# A nanobody against D-sedoheptulose 7-phosphate isomerase

The binder covered a patch of bacterial D-sedoheptulose 7-phosphate isomerase made of helices and a proline-rich loop, where aliphatic side chains lay among charged ones. All structures were computed models of the complex, and all outcomes were predictions drawn from them, not measurements.

Target sequence: MTGVEALYPFLYAGETDLDAVLAEVRRSTAEKAAEIVALRDSLAGLHGDRLVACARRLAGSFRDGGRLFTFGNGGSSTDAQDLARLFLRPPPPARPLPAFSLPHDVAVLTALANDVGHEVVFARRLAALARPGDIAAGLSTSGGSANLLRAFDEAARLGMVTVGFAGYDGGPMAEAGTVGHLFVVPSSSVHRIQEAQATLYHVLWELTLLALDGGL

Starting nanobody: QVQLVESGGGVVQTGDSLMLSCTVSGHTVSSYNMGWFRQTPRKQREFVAAIHKIFGITIYGNSVKGRFTVSRDNAKNMVYLRMNSLKPEDTAVYFCAVLQYLISAKRMLETVKYWGQGTQVTVSS

Here is the predicted structure of the unmutated complex.
Amino acid sequence: MTGVEALYPFLYAGETDLDAVLAEVRRSTAEKAAEIVALRDSLAGLHGDRLVACARRLAGSFRDGGRLFTFGNGGSSTDAQDLARLFLRPPPPARPLPAFSLPHDVAVLTALANDVGHEVVFARRLAALARPGDIAAGLSTSGGSANLLRAFDEAARLGMVTVGFAGYDGGPMAEAGTVGHLFVVPSSSVHRIQEAQATLYHVLWELTLLALDGGL
Amino acid sequence: QVQLVESGGGVVQTGDSLMLSCTVSGHTVSSYNMGWFRQTPRKQREFVAAIHKIFGITIYGNSVKGRFTVSRDNAKNMVYLRMNSLKPEDTAVYFCAVLQYLISAKRMLETVKYWGQGTQVTVSS
């Protein structure tokens, strides 16, 4: 069911009042906008100091030649790709930083899952590619994905900086000792979680650049 | 489109305080990183202060750090610059600006997307 279907009942019920349909669209849009603003305000209060601390740590890693590896499942794999792209191909005049999204190719994920088991696909990639001082950034809406938890275990073992994004109450990621910088969006809406996570990692990117320039 | 209108400029004496306001229309102030710049007749436009759109993070130019404060009021859709301990060298046209993102003070001019109209501040000796 989509928001478009919520609009159509007015039209289908033989009510041809376009003004009533438009008023409902405006009301629903205003309610959604207010929720986004409220969530953003709570994130600033909840995560501001953590974002600064994380950004300083990331800047240190990049300064020492570290690289960013991002990962996530489903829609969070798209967010992982966008996060890596933001660092690697930023808007000018920002300097690019080395960043790579772990597997964004569905065929590769399927082959690895069949050969080594789904739970270890990200962990195996980090073991092969990453070095101490590199950065592991995992995104999850649930906070409970087994392959992310295994990836963070491996990242910690390798001496990587670990950054996590989760929703709801953080799930198992919040209870693991392996996610050094964790940002939990306290929402039960997958869409709202993903929007808020995008806000958080854009701010993290901005602050990382500022820290590299000596301004944080 | 975004429009920025500065107000609060005027003539003051050395040591005085003054508060500039920037009214943001066409969008909410919480959607933008906001900054203040100033320009004197004999110099390039100089970065003064900036504030992050969400996280209250502020950056100041070296010449004003400790004397000027940038803030915003999301309910009134305004950005402020409180200028304390004013000096004759603070005499300039002050511009509000929308910034693409925050960067070091030296490079902040490179991130400006939109400029305000400017307001004159004159500090007499």
């Amino acid at each position: 069911m989509t928001g478009v279907e919520a609009l159509y009942p007015f039209l289908y019920a033989g009510e041809t009042d376009l003004d009533a349909v438009l008023a409902e669209v405006r009301r629903s849009t205003a309610e959604k906008a207010a929720e986004i603003v409220a969530l953003r305000d709570s994130l600033a209060g909840l995560h501001g100091d953590r974002l600064v601390a994380c950004a300083r740590r990331l800047a240190g890693s990049f300064r020492d030649g570290g690289r960013l590896f991002t990962f996530g499942n489903g829609g969070s794999s798209t967010d992982a790709q966008d996060l890596a792209r933001l660092f690697l191909r930023p808007p000018p005049p920002a300097r690019p930083l080395p960043a790579f999204s772990l597997p964004h190719d569905v065929a590769v994920l399927t082959a690895l899952a069949n050969d080594v088991g789904h739970e270890v696909v990200f962990a195996r990639r980090l073991a092969a590619l990453a070095r101490p001082g590199d950065i592991a950034a995992g995104l999850s809406t649930s906070g409970g994905s087994a392959n992310l938890l295994r990836a963070f275990d491996e990242a910690a073992r390798l001496g990587m900086v670990t950054v996590g994004f989760a929703g709801y109450d953080g799930g198992p990621m919040a209870e693991a000792g392996t996610v050094g910088h964790l940002f939990v969006v306290p929402s039960s809406s997958v869409h709202r979680i993903q929007e808020a996570q995008a806000t958080l990692y854009h701010v993290l990117w901005e602050l990382t650049l500022l820290a590299l320039d000596g301004g944080l | 489109q975004v429009q920025l209108v500065e107000s609060g400029g005027g003539v003051v004496q050395t040591g005085d305080s003054l508060m500039l306001s920037c009214t943001v229309s066409g969008h909410t102030v919480s959607s933008y990183n906001m900054g203040w710049f100033r320009q004197t007749p004999r110099k390039q436009r100089e970065f003064v202060a900036a504030i992050h759109k969400i996280f209250g993070i502020t950056i100041y130019g070296n010449s004003v750090k400790g004397r000027f404060t940038v803030s915003r009021d999301n309910a009134k859709n305004m950005v402020y610059l409180r200028m304390n301990s004013l000096k004759p060298e603070d005499t300039a046209v002050y511009f509000c600006a929308v910034l693409q993102y925050l960067i070091s003070a030296k490079r902040m001019l490179e991130t400006v997307k939109y400029w305000g109209q400017g307001t004159q501040v004159t500090v007499s000796s």

Residues were numbered sequentially along each chain, not by an antibody scheme. At the start, the binder's CDR1 loop reached target Arg40 and Glu206, CDR2 lay across the helices around Val203 and Leu207, and CDR3 met Pro93 and Asp213. Each variant was built on and compared with the template, the best design up to that point.

## The helical face and the proline loop

Phe55 to Tyr with Ser104 to Ile came down to much poorer predicted binding. In the template, Phe55 rested against target Ala44, Gly48, Leu51 and Val203, and Ser104 against target Asp213. The variant could not be placed reliably on the target. A hydroxyl in a nonpolar pocket or a greasy group beside a carboxylate could each have been costly.

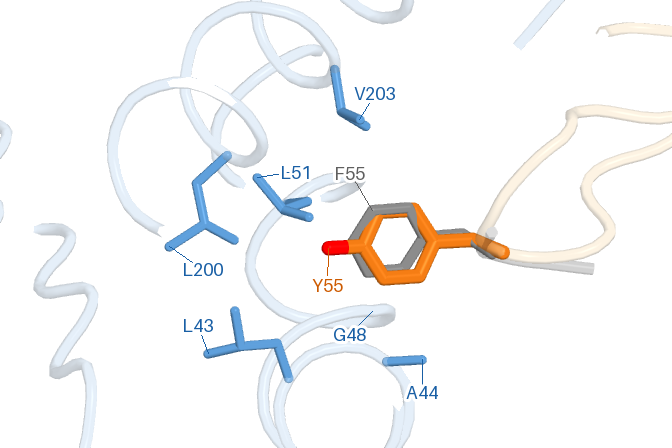
Phe55 to Tyr, with the old side chain gray, the new one orange, and target residues including Ala44, Leu51 and Val203 blue. Each close-up shows one of several predicted models, with close polar atoms joined by dashes; a bond that most other predictions lack is treated as absent in the text.

The variant carrying Gln100 to Tyr and Ile103 to Met was predicted to bind about as well as the template. Both positions only grazed the target before and after. Binder Ser104 gained hydrogen bonds to target Asp213 while binder Tyr101 lost its bond to target Pro91, perhaps an even trade.

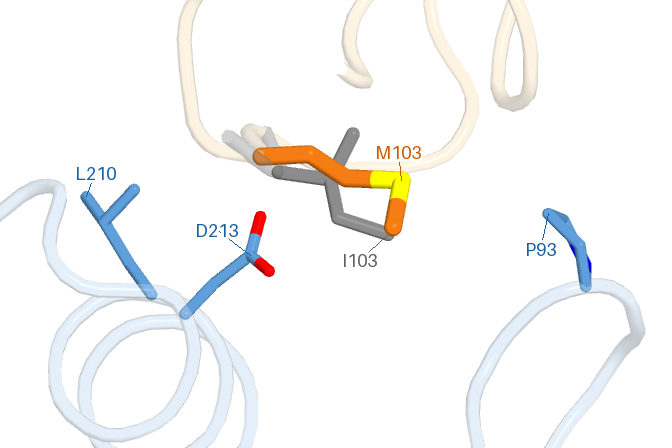
Ile103 to Met beside target Pro93, Leu210 and Asp213.

When Lys53 to Trp and Phe55 to Ile were made together, predicted binding rose sharply, and this became the template. Lys53 had only brushed the like-charged target Arg40, whereas Trp53 lay against target Thr199. Ile55 kept target Val203 and exchanged the other Phe55 contacts for Leu207. The backbone of binder Leu102 also gained a hydrogen bond to target Glu206. Better nonpolar fit was a plausible cause, though neither mutation was tested alone.

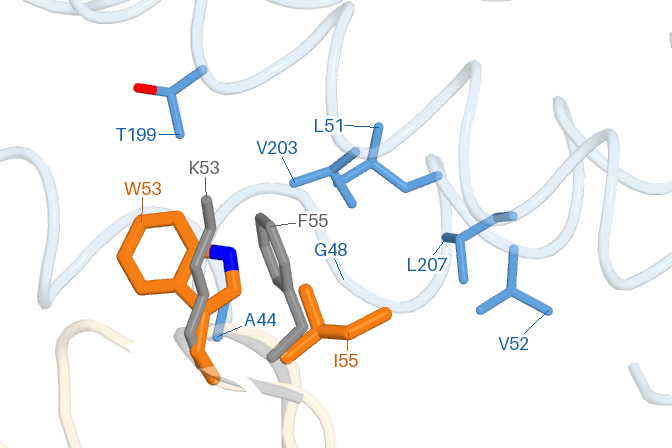
Phe55 to Ile and Lys53 to Trp among target Leu51, Thr199, Val203 and Leu207.

Per the model, Tyr101 to Arg probably impaired recognition. The tyrosine had hydrogen bonded to the target backbone at Pro91, Pro92 and Ala94 while nestling between that loop and Trp205 and Glu206. Arginine kept only the Trp205 contact, suggesting that a flexible cation could not stand in for the ring and its hydroxyl.

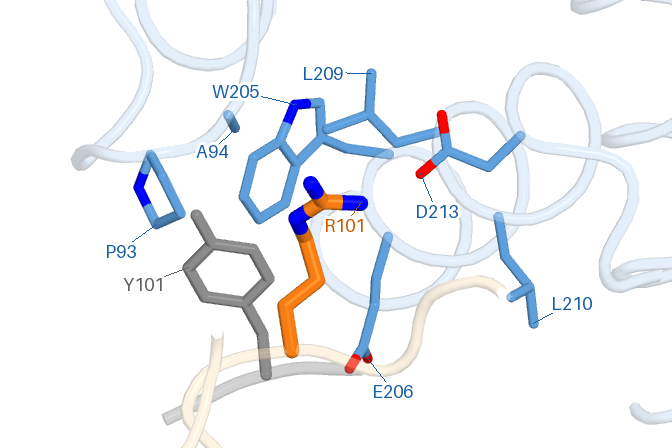
Tyr101 to Arg near target Pro93, Ala94, Trp205 and Glu206.

The bottom line on Ile57 to Leu with Ile103 to Tyr was essentially unchanged predicted binding. Position 57 loosened its hold on target Leu207, while position 103 went from glancing contact to resting on target Pro93 and Asp213. The effects may have cancelled.

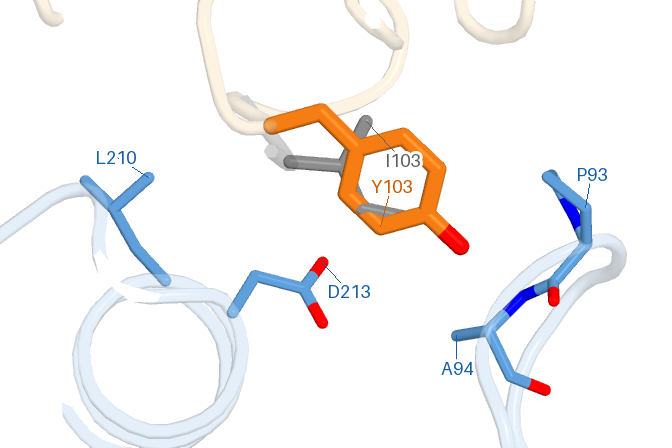
Ile103 to Tyr beside target Pro93, Ala94, Leu210 and Asp213.

## Around target Glu206 and Pro93

The variant with His52 to Tyr and Ser104 to Lys was expected to bind far less avidly than the template. Tyr52 kept the histidine's hydrogen bond to target Glu206 and added packing there and on Leu207, but binder Asn33 and Leu102 lost their bonds to Glu206. Lys104 touched target Asp213 as serine had, forming no salt bridge.

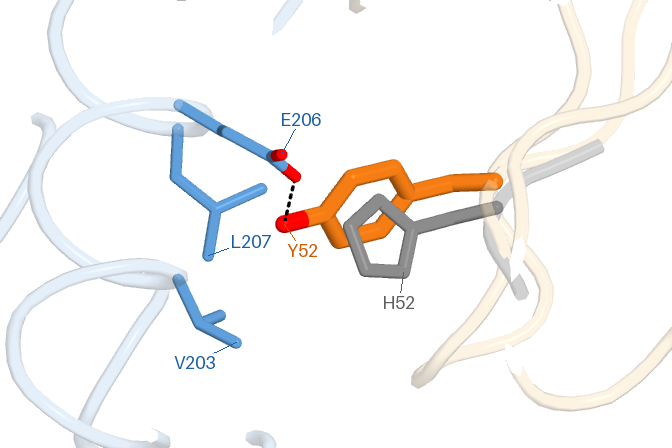
His52 to Tyr with target Val203, Glu206 and Leu207.

With His52 to Tyr made alone, predicted binding went down. Tyr52 made the same contacts, and binder Leu102 again lost its bond to target Glu206, though Asn33 kept its own. The larger ring may have crowded this polar site. The milder loss implied that Lys104 had added to the damage in the preceding pair.

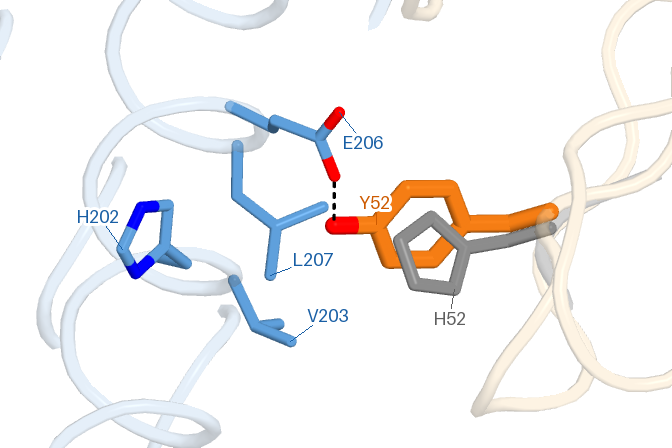
His52 to Tyr with target His202, Val203, Glu206 and Leu207.

According to the model, Thr111 to Ile probably left recognition intact. Either side chain leaned on target Pro93. Binder Tyr101 and Leu102 lost their hydrogen bonds to target Pro91 and Glu206, respectively, so losing the Leu102 bond was unlikely to explain the Tyr52 result by itself.

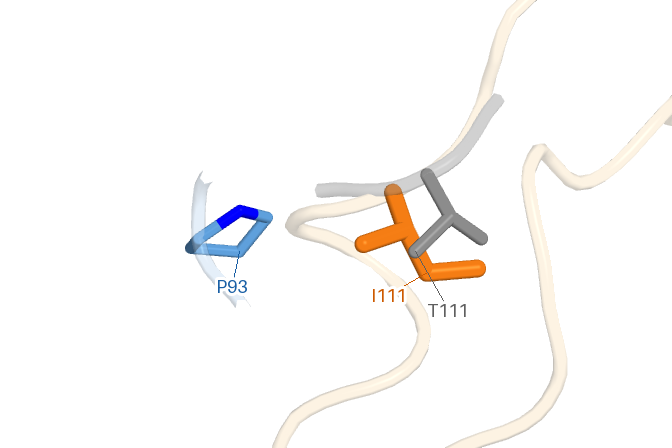
Thr111 to Ile next to target Pro93.

## From target Arg40 across the helices

For Ile54 to Leu, the upshot was improved predicted binding, and the variant became the template. The side chain moved its contact from target Leu43 to Ala44. Leucine branches farther from the backbone than isoleucine, which may have let the same nonpolar volume sit more comfortably against the helix.

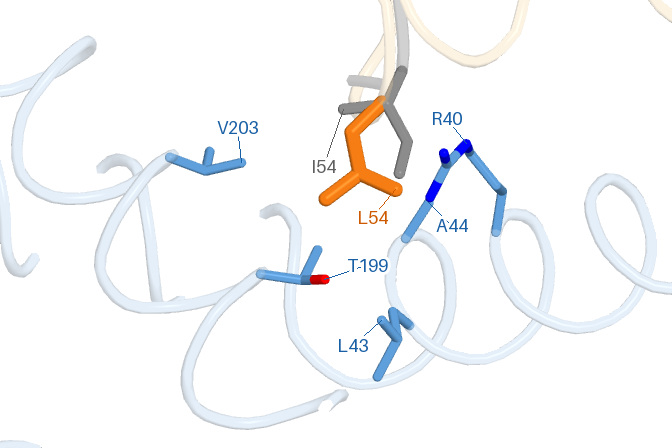
Ile54 to Leu near target Arg40, Leu43 and Ala44.

The variant combining Ile55 to Phe and Ser104 to Lys was predicted to bind much less avidly than the template. Phe55 recovered its original contacts but gave up target Leu207, and Lys104 again met target Asp213 without a salt bridge. Touching more residues did not ensure a better design, although the loss could not be assigned to either mutation.

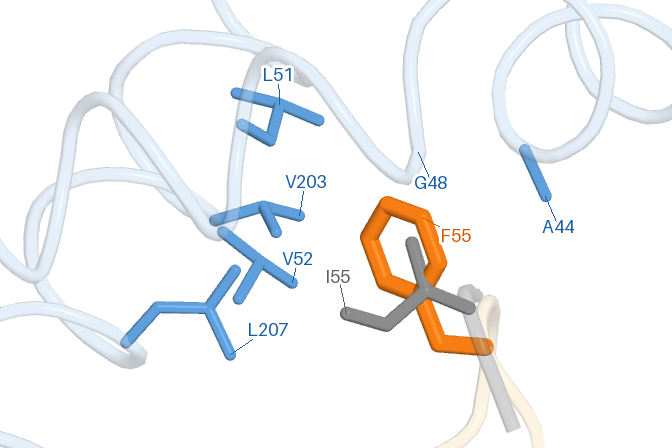
Ile55 to Phe among target Ala44, Gly48, Leu51, Val203 and Leu207.

When Ser31 to Asp was made, predicted binding stayed put. Serine had no stable partner, and aspartate formed a salt bridge with target Arg40, while binder Thr111 slipped off target Pro93. The cost of stripping water from the charges may have offset their attraction.

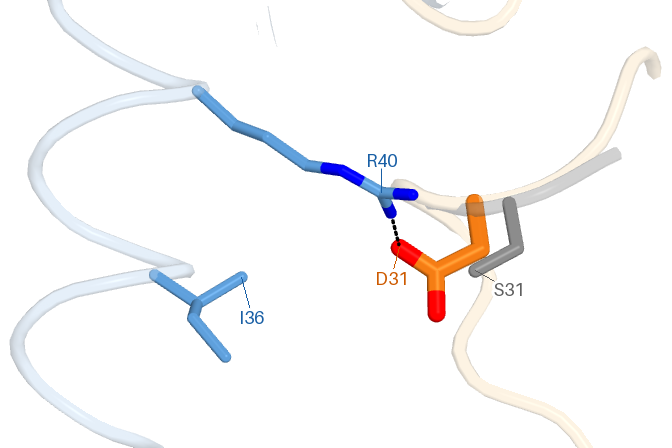
Ser31 to Asp beside target Ile36 and Arg40.

Per the model, Asn33 to Lys with Ile57 to Tyr probably impaired recognition severely. Lys33 replaced a hydrogen bond to target Glu206 with a salt bridge. Tyr57 turned marginal contacts into packing against target Leu210 and Leu216 and bonded to the Gly215 backbone. However, binder Trp53 left target Thr199 and binder Leu102 lost its Glu206 bond, suggesting that the larger side chains disturbed the surrounding fit.

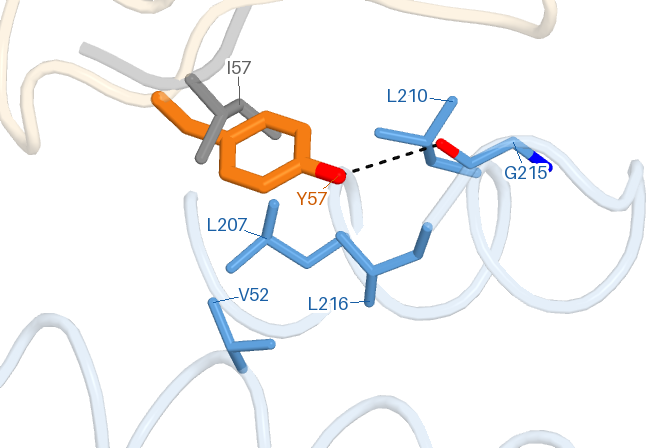
Ile57 to Tyr near target Leu207, Leu210, Gly215 and Leu216.

## CDR3 between target Pro93 and Asp213

The net result of Ser104 to Gln with Glu110 to Val was poorer predicted binding. Position 104 moved from target Asp213 to Pro93, and Val110 lost the contact that glutamate had made with that proline. Binder Tyr101 also gave up part of its grip on the loop. Either mutation could have been responsible.

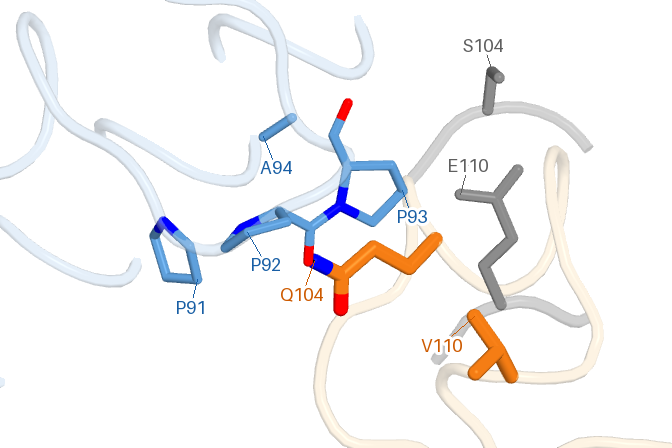
Ser104 to Gln and Glu110 to Val by target Pro91 through Ala94, with the old binder laid onto the new pose.

The variant with Lys106 to Arg and Arg107 to His was expected to bind more avidly than the template, and replaced it. Lys106 had lacked a steady partner, but Arg106 formed a salt bridge with target Asp213. His107 lay against target Pro93, whose backbone arginine had hydrogen bonded. Binder Ile103 settled onto target Ala94, Trp205 and Glu206. These gains apparently outweighed the same Tyr101 losses seen in the preceding variant, though the credit belonged to the pair.

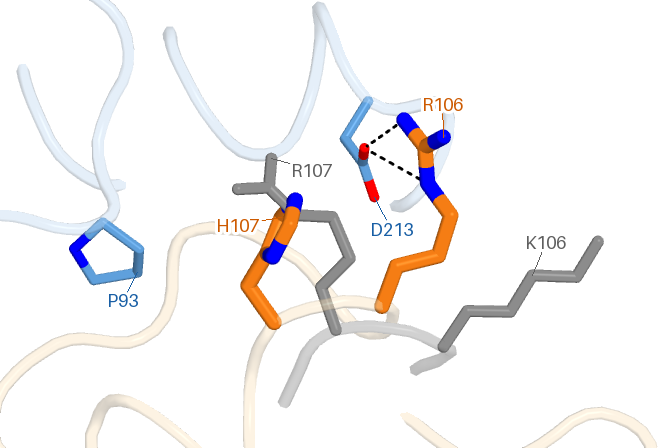
Arg107 to His and Lys106 to Arg with target Pro93 and Asp213.

## The surface around target Leu207 and Leu210

Once Ile55 to Asn was made, predicted binding fell steeply. Isoleucine had covered target Gly48 and Leu207, whereas asparagine only skimmed Val52 and Leu207. The binder shifted, and its Ile103 left target Trp205 and Glu206. A polar amide was probably a poor match for this nonpolar patch, and new loop hydrogen bonds from binder Tyr101 did not compensate.

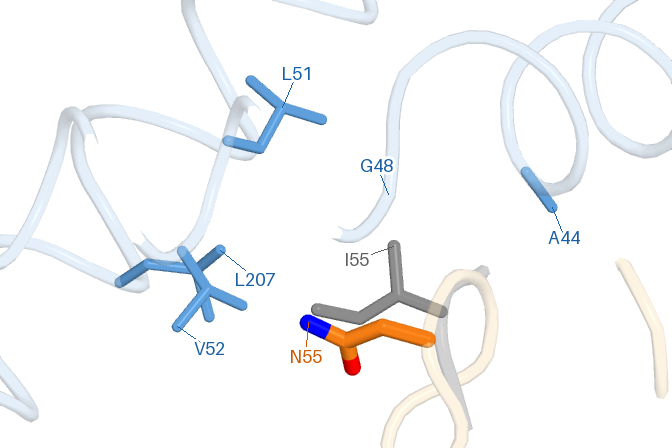
Ile55 to Asn among target Gly48, Val52 and Leu207.

In the model, Trp53 to Leu with Leu102 to Trp probably impaired recognition greatly. Leu53 lost the tryptophan's contacts with target Arg40 and Thr199. Trp102 kept the backbone bond to target Glu206 and added packing there and on Leu210, but the binder moved and its Ile103 lost target Trp205, Glu206 and Leu209. Too little bulk at 53, too much at 102, or both could explain this.

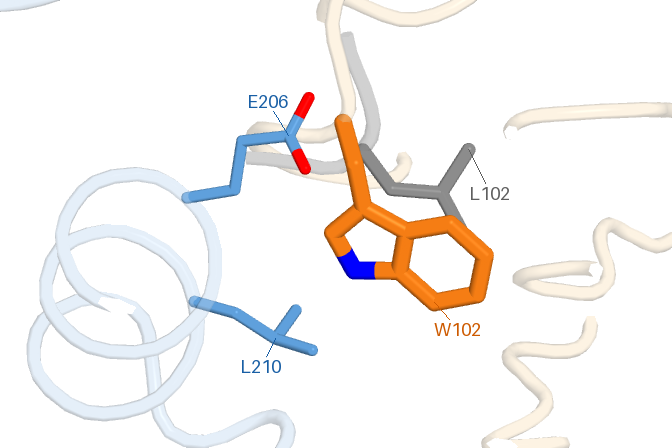
Leu102 to Trp beside target Glu206 and Leu210.

## The whole interface

The best design carried Lys53 to Trp, Ile54 to Leu, Phe55 to Ile, Lys106 to Arg and Arg107 to His. It was predicted to bind far better than the starting nanobody, with a confidently modelled interface.

Final sequence: QVQLVESGGGVVQTGDSLMLSCTVSGHTVSSYNMGWFRQTPRKQREFVAAIHWLIGITIYGNSVKGRFTVSRDNAKNMVYLRMNSLKPEDTAVYFCAVLQYLISARHMLETVKYWGQGTQVTVSS

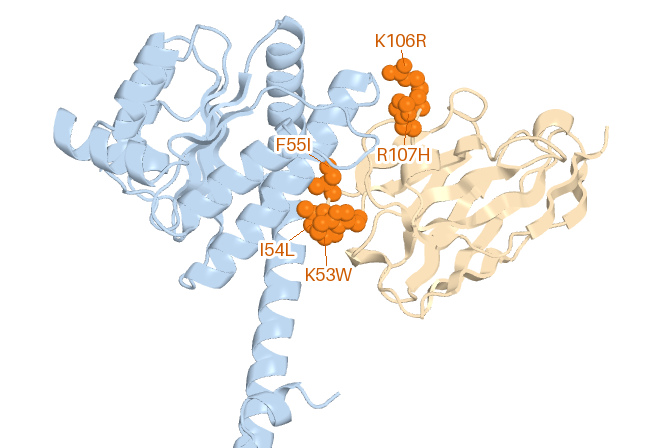
The final complex, with the target pale blue, the binder pale orange, and side chains that differ from the start as orange spheres.

The predictions favored a closely fitted nonpolar CDR2 on the target's helices: a broad aromatic at binder position 53 over Arg40 and Thr199, leucine at 54 against Ala44, and isoleucine at 55 against Gly48 and Leu207. Around target Glu206, they favored compact hydrogen bond donors, supplied by binder Asn33, His52 and the Leu102 backbone. In CDR3, they favored Tyr101 and Ile103 between the target's proline loop and Trp205, His107 on target Pro93, and small Ser104 with cationic Arg106 at target Asp213.

They argued against a polar amide at binder position 55, tyrosine at 52 and arginine at 101. Larger residues at 104 also fared badly, though always in company with another mutation. An added salt bridge or extra packing was not enough by itself, particularly when neighboring contacts were lost.